The target is a MarR-family DNA-binding transcriptional regulator from Eubacteriaceae: MFKLENCVSYIATNASKNLAEGFDKKLKAYGISRVQWTALYYIGRDEEMIQKQLSDLMRIRESSTTRLIDRMEKEGLIKRKNDPDNRRKVSLTLTEKGRDLRAESFHHGEEYSYYISQDVSDEDMKTFMKVLDLMIKRADEY

The starting design is a 65-residue minibinder: SEKEELLKFIDKLIEEMAKSGGYEKDIEKLKEFREEVKKAESDVELNFVNWRAIRIMFRFKEAQQ

Predicted structure:
């Protein structure tokens, strides 16, 4: 019998949302969301991040990326550089404030991962990662 | 490369634990992880080694406080 609550992709989506909310609570002290934290990570990692590349790395729509970038720029975390000859080529860099915030909050990613998985055995985590990989591969083929 | 970065992380952790003393079993396990990284053929294998190494790191840091 079909029940939406029992569908594997729906279970995974909701689990992902719950885990993200826990991380957002940790990040409130820094005045940023999980999505903004992730953007700081990627923009600080690569020398000249293109807006399209950020959208792909974060696996969100370009329109969502634009809104995120607008907010982060308004908050003084990043700088935008448009190519006057190509409106689709938008380069992103961290401001000093953005770099400092990234550095201060960087360790929380590993810390949160440790905290939520601390009661998970090595065997169970190995199986979990394998199962996810198998299902994602099938989804990619669909 | 992700392999090189993970190997550097593991080596730095071994170095810090050796300075503290008393972590010989964990150091031995981290050396086994280095070999797993070298042999890994998939992201799943690398992610699993990384996750285990991070857990050792946090237990070590908690013991230092």
């Amino acid at each position: 019998m079909f029940k939406l609550e029992n569908c594997v992709s729906y279970i995974a989506t909701n689990a992902s949302k719950n885990l993200a909310e826990g991380f957002d609570k940790k990040l409130k002290a820094y005045g940023i969301s999980r999505v903004q934290w992730t953007a700081l990570y990627y923009i600080g990692r690569d020398e000249e991040m293109i807006q399209k590349q950020l959208s792909d790395l974060m696996r969100i729509r370009e329109s969502s990326t634009t809104r995120l970038i607008d907010r982060m720029e308004k908050e003084g975390l990043i700088k935008r550089k448009n190519d006057p000859d190509n409106r689709r080529k938008v380069s992103l860099t961290l401001t000093e404030k953005g770099r400092d915030l990234r550095a201060e909050s960087f360790h929380h990613g590993e810390e949160y991962s440790y905290y939520i998985s601390q009661d998970v055995s090595d065997e169970d985590m190995k199986t979990f990662m394998k199962v996810l990989d198998l299902m994602i591969k099938r989804a990619d083929e669909y | 490369s992700e392999k090189e970065e993970l190997l550097k992380f593991i080596d730095k952790l071994i170095e810090e634990m050796a300075k503290s003393g008393g972590y010989e079993k964990d150091i031995e396990k981290l050396k086994e992880f280095r070999e797993e990284v070298k042999k890994a053929e998939s992201d799943v294998e690398l992610n699993f080694v990384n996750w285990r190494a991070i857990r050792i790191m946090f237990r070590f840091k908690e013991a230092q406080q």

The site is a mostly helical stretch of the target, with M125 and M129 at its center, D122 beside them, E110 and Y114 at one end and D133 at the other. The binder lays its third helix along this surface. Below, residues numbered above 100 are the target's, and the rest are the binder's.

All structures and binding outcomes here are computed predictions, not measurements. Each variant is built from and compared with the baseline, the best design so far.

Problem: V44Y, I54T and F58P: keep or toss, binding-wise?

Solution: Toss; predicted binding worsens sharply. Y44 adds a contact with the target's K130, but T54 makes no lasting contact, and P58 gives up the phenylalanine's packing against E110, E111 and Y114. Proline also tends to disrupt helices, making it a plausible culprit.

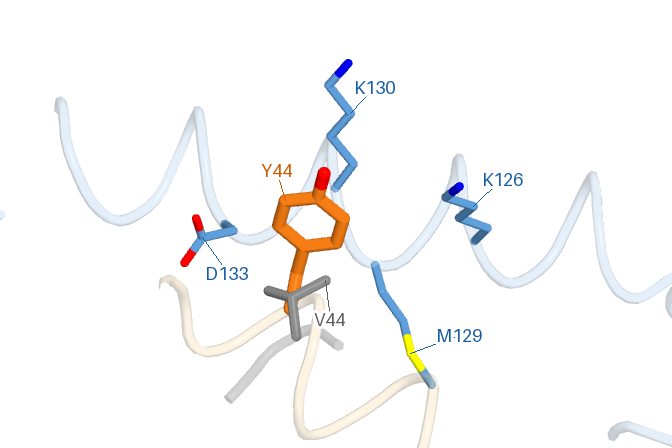
V44Y near target K126, M129, K130 and D133, with the old side chain gray, the new one orange and target residues blue. Dashes in these pictures mark polar contacts in a single prediction; the discussion ignores those that don't recur across predictions.

Problem: Do W51F, R52W and F58M make the binder less effective?

Solution: Yes, it is predicted to be far less effective. Lacking tryptophan's ring NH, F51 loses the hydrogen bond to the target's S117 and touches only M125 and M129. W52 spreads across the central patch and M58 keeps the old partners, but binder residues V44 and N47 lose their contacts.

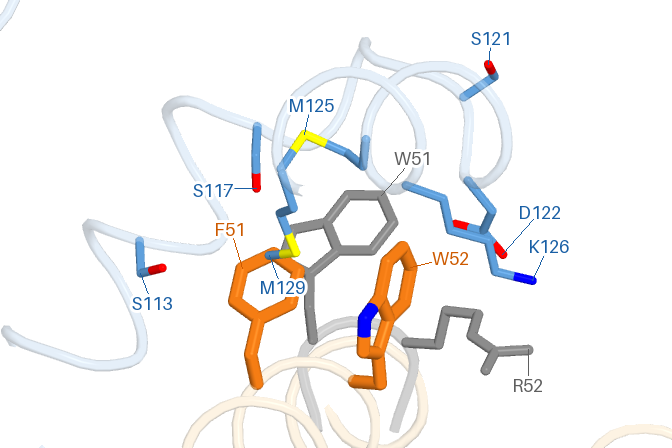
W51F and R52W near target S117, D122, M125, K126 and M129.

Problem: Which binds more tightly, the baseline or the variant with V44F, R52V and F58G?

Solution: The baseline, by a wide predicted margin. F44 reaches the target's K126 and K130 while letting go of D133. V52 only grazes D122, and G58, with no side chain, just brushes Y114. Lost packing and a more flexible helix may both contribute.

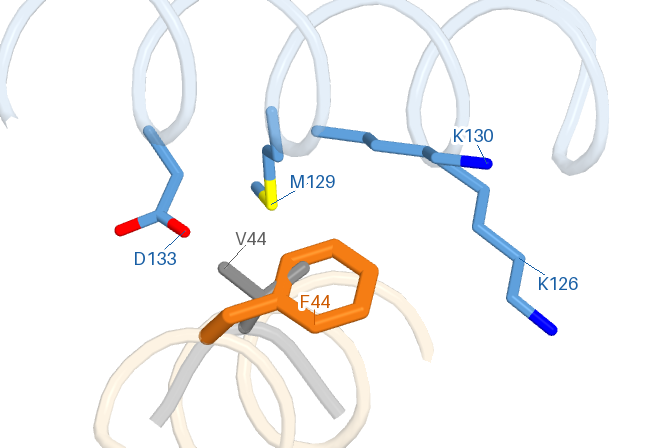
V44F near target K126, M129, K130 and D133.

Problem: Plainly, do W51S, R55M and F58Y help or harm binding?

Solution: They harm predicted binding severely. In the baseline, W51 hydrogen-bonds to the target's S117 and R55 forms a salt bridge with D122. Serine is much smaller than tryptophan and methionine is uncharged, but the variant cannot be placed reliably on the target, so its contacts are unknown.

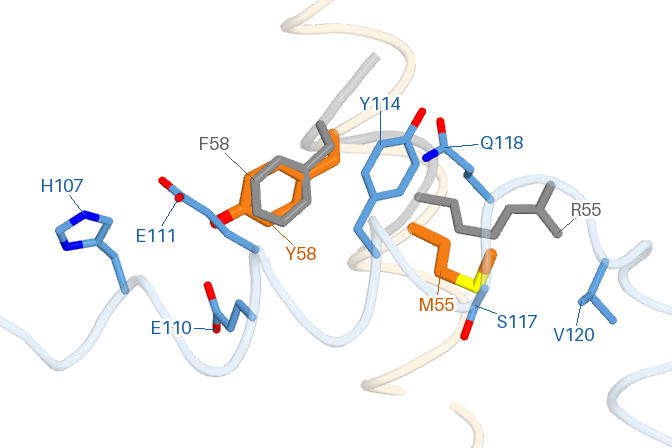
R55M and F58Y near target E110, E111, Y114, Q118 and V120.

Problem: Should we keep or toss S1G, V44W and I54M?

Solution: Keep; predicted binding improves, and this becomes the baseline. W44 retains valine's contacts with the target's M129 and D133 and adds K126 and K130, whose long hydrocarbon stems suit a broad ring. M54 rests against E110, which isoleucine hardly reached. Position 1, in a loop, makes no lasting contact either way, so the added packing is the likelier explanation.

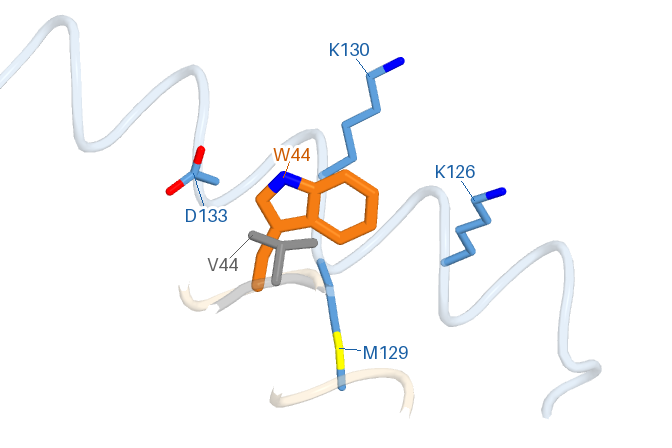
V44W near target K126, M129, K130 and D133.

Problem: Do F48W, R52K and R55L weaken the binder's hold?

Solution: Yes, the modelled hold is much weaker. L55 still touches the target's Y114 but cannot reproduce arginine's salt bridge with D122 or its hydrogen bond to the V120 backbone. K52 also leaves D122, while W48 and the binder's N47 lose M129. Both polar and hydrophobic contacts suffer.

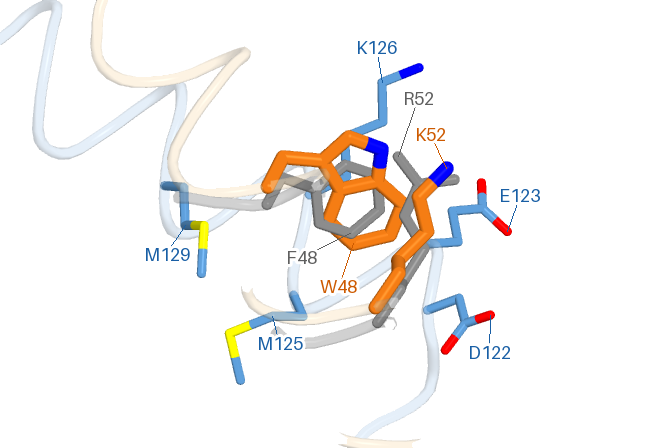
F48W and R52K near target D122, M125, K126 and M129.

Problem: Compare the R52Q, M54R and F58N variant with the baseline: which binds more tightly?

Solution: Neither; the predictions look equivalent, so the baseline stays. Q52 hydrogen-bonds to the target's D122, and R54 forms a salt bridge with E110. N58 loses E111 but keeps Y114 and hydrogen-bonds to E110. New polar contacts at this acidic end may offset the missing ring.

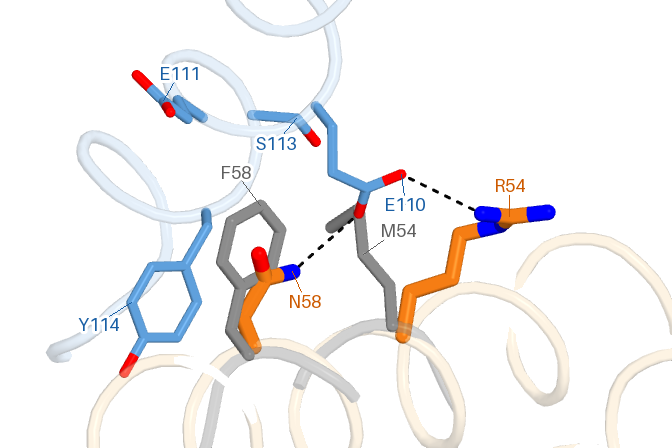
F58N and M54R near target E110, E111, S113 and Y114.

Problem: Do F48N, W51Y and F58M help binding or harm it?

Solution: They harm it, according to the prediction. N48 gains a hydrogen bond to the target's K126 backbone but loses D122 and M125. Y51 still hydrogen-bonds to S117, yet gives up V120 and D122, while M58 keeps the same partners. The binder's W44 also loses both lysines. The added contacts apparently cannot replace the original aromatic fit.

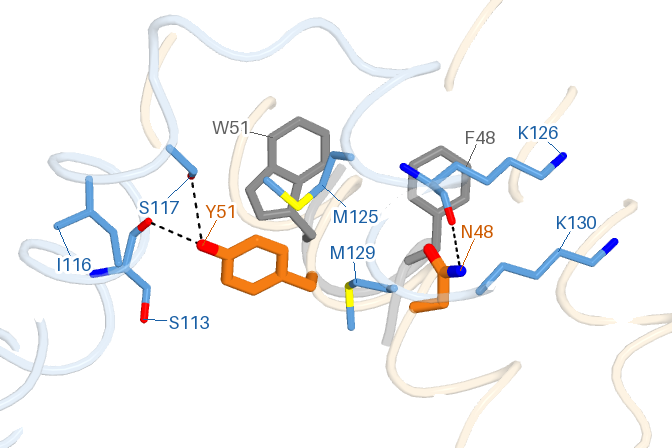
W51Y and F48N near target S113, S117, M125, K126 and M129.

Problem: R55I, M57I and E62M: keep or toss?

Solution: Toss; computed binding worsens. I55 stays against the target's Y114 but loses the bonds to D122 and the V120 backbone. Positions 57 and 62 had little contact to lose, which points toward the missing arginine. A new salt bridge between the binder's K61 and E110 seems not to compensate.

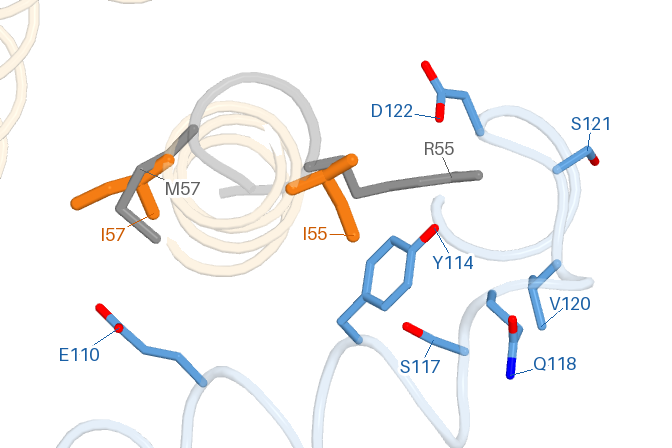
R55I and M57I near target E110, Y114, V120 and D122.

Problem: Is the binder less effective with W44L, W51N and F58R?

Solution: Yes, far less effective in the prediction. These mutations remove three aromatic side chains that span the site, from the target's D133 through S117 to E110. No dependable bound arrangement emerges, so we cannot say what the replacements touch or which matters most.

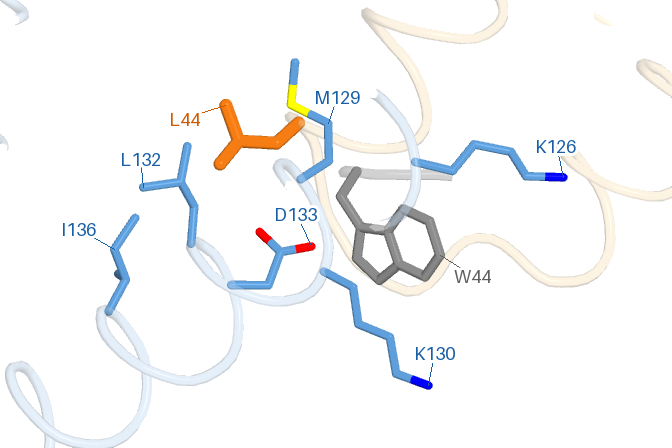
W44L near target K126, M129, K130 and D133.

Problem: Which holds the target more tightly, the F9Y, W44Y and M57K variant or the baseline?

Solution: Neither; predicted binding is about the same, and the baseline stays. Y9 reaches from the binder's first helix to hydrogen-bond with the target's E110, and K57 adds a salt bridge to that residue. The smaller Y44 loses K126, so gains at one end may cancel a loss at the other.

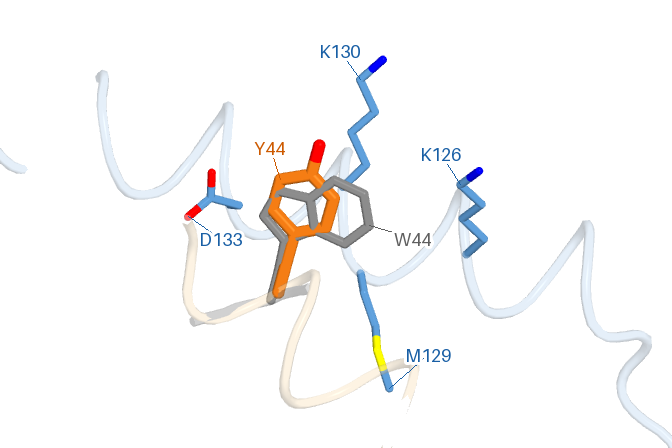
W44Y near target K126, M129, K130 and D133.

Problem: In plain terms, do R52K, M54S and R55W help or harm?

Solution: They do considerable harm to modelled binding. K52 still touches the target's D122, and S54 shifts from E110 to Y114. W55 lies against Y114 and Q118 without arginine's bonds to D122 and V120, while the binder's N47 and F48 lose M129. Bulk seems a poor substitute for charge at 55.

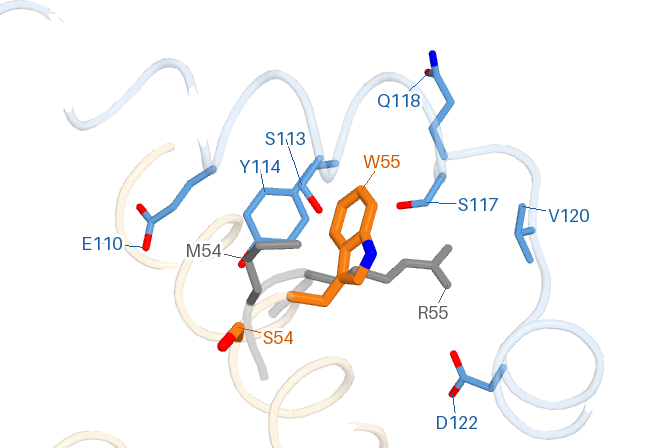
R55W and M54S near target E110, Y114, Q118, V120 and D122.

Problem: W44Q, R52N and F58K: one to keep or one to toss?

Solution: Toss; expected binding drops steeply. Q44 trades the target's K126 and K130 for L132, and N52 hydrogen-bonds to D122. Despite its positive charge, K58 loses E110 and E111, keeping only Y114. Removing aromatic packing at both ends probably costs more than the new contacts return.

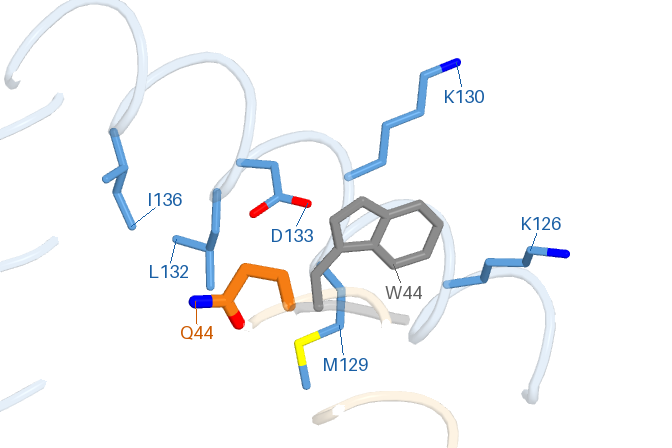
W44Q near target K126, M129, K130, L132 and D133.

Problem: Do W44V, R55V and F58Y leave the binder less effective?

Solution: Yes, predicted binding is far weaker. Returning to V44 gives up the target's K126 and K130, and V55 loses the bonds to D122 and V120. Y58 preserves all of phenylalanine's partners, so the two valines are the likelier cause.

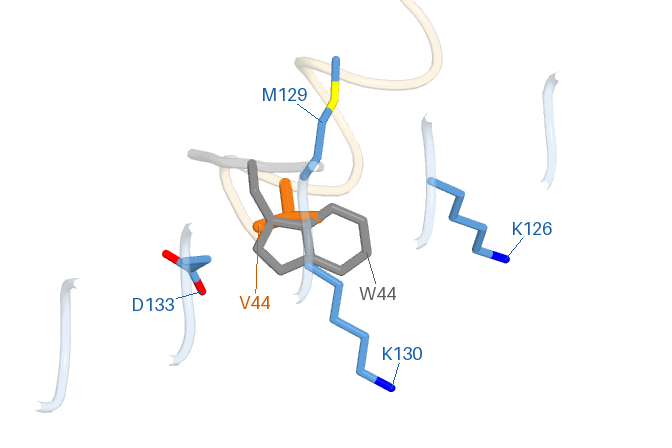
W44V near target K126, M129, K130 and D133.

Problem: Set the F9Y, M57K and K61L variant beside the baseline: which binds more tightly?

Solution: The variant is predicted to, and it becomes the baseline. Y9's hydroxyl and K57's positive charge again engage the target's E110, which F9 did not hold and M57 only grazed. Position 61 makes no lasting contact before or after. The earlier variant with Y9 and K57 merely tied, so retaining W44, adding L61 or both may make the difference.

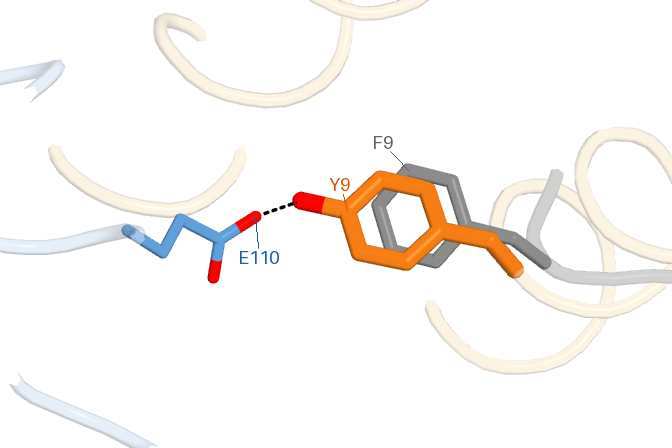
F9Y near target E110.

Problem: Do F48Y, K57R and F58W help or harm binding?

Solution: They harm predicted binding, so the baseline stays. Y48 gains a hydrogen bond to the target's D122 backbone but loses M129. R57 preserves the E110 salt bridge, whereas W58 loses contact with E110, and the binder's R55 comes away from Y114. The larger side chains may unsettle their neighbors' fit.

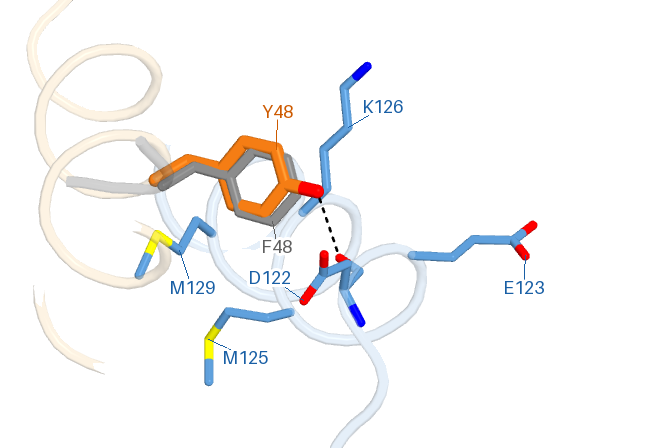
F48Y near target D122, M125, K126 and M129.

The best design overall carries S1G, F9Y, V44W, I54M, M57K and K61L. It has a confidently modelled interface and is predicted to bind far better than the start: GEKEELLKYIDKLIEEMAKSGGYEKDIEKLKEFREEVKKAESDWELNFVNWRAMRIKFRFLEAQQ

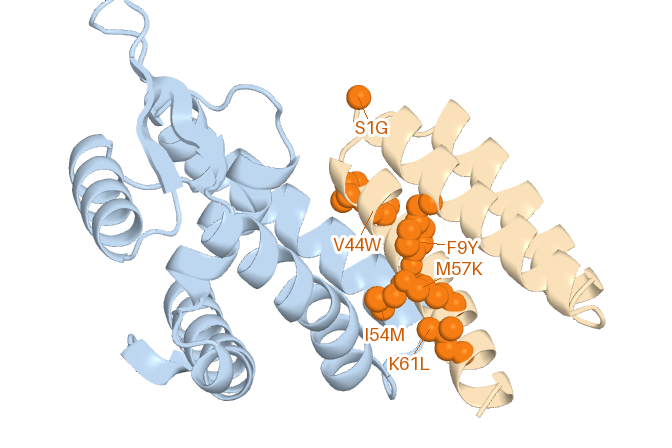
The final complex, with the target pale blue, the binder pale orange and side chains that differ from the start as orange spheres.

So what does this target want? The predictions favor a helix with aromatic side chains over the target's methionines: W44 against M129 and the neighboring lysines, F48 across M125 and M129, and W51 on M125 with a hydrogen bond to S117. Beside them, they favor arginine at 55, which pairs with D122 and the V120 backbone. Every variant that replaces F48, W51 or R55 fares worse, though always with other mutations present.

At the acidic end, the predictions favor a hydrogen-bond donor and a positive charge around the target's E110, supplied by Y9 and K57, with M54 and F58 packing against E110 and Y114. There is some latitude here, since N58 is tolerated alongside Q52 and R54. The predictions argue against proline or glycine in the binding helix, hydrophobic replacements for R55, and stripping away several aromatic contacts at once.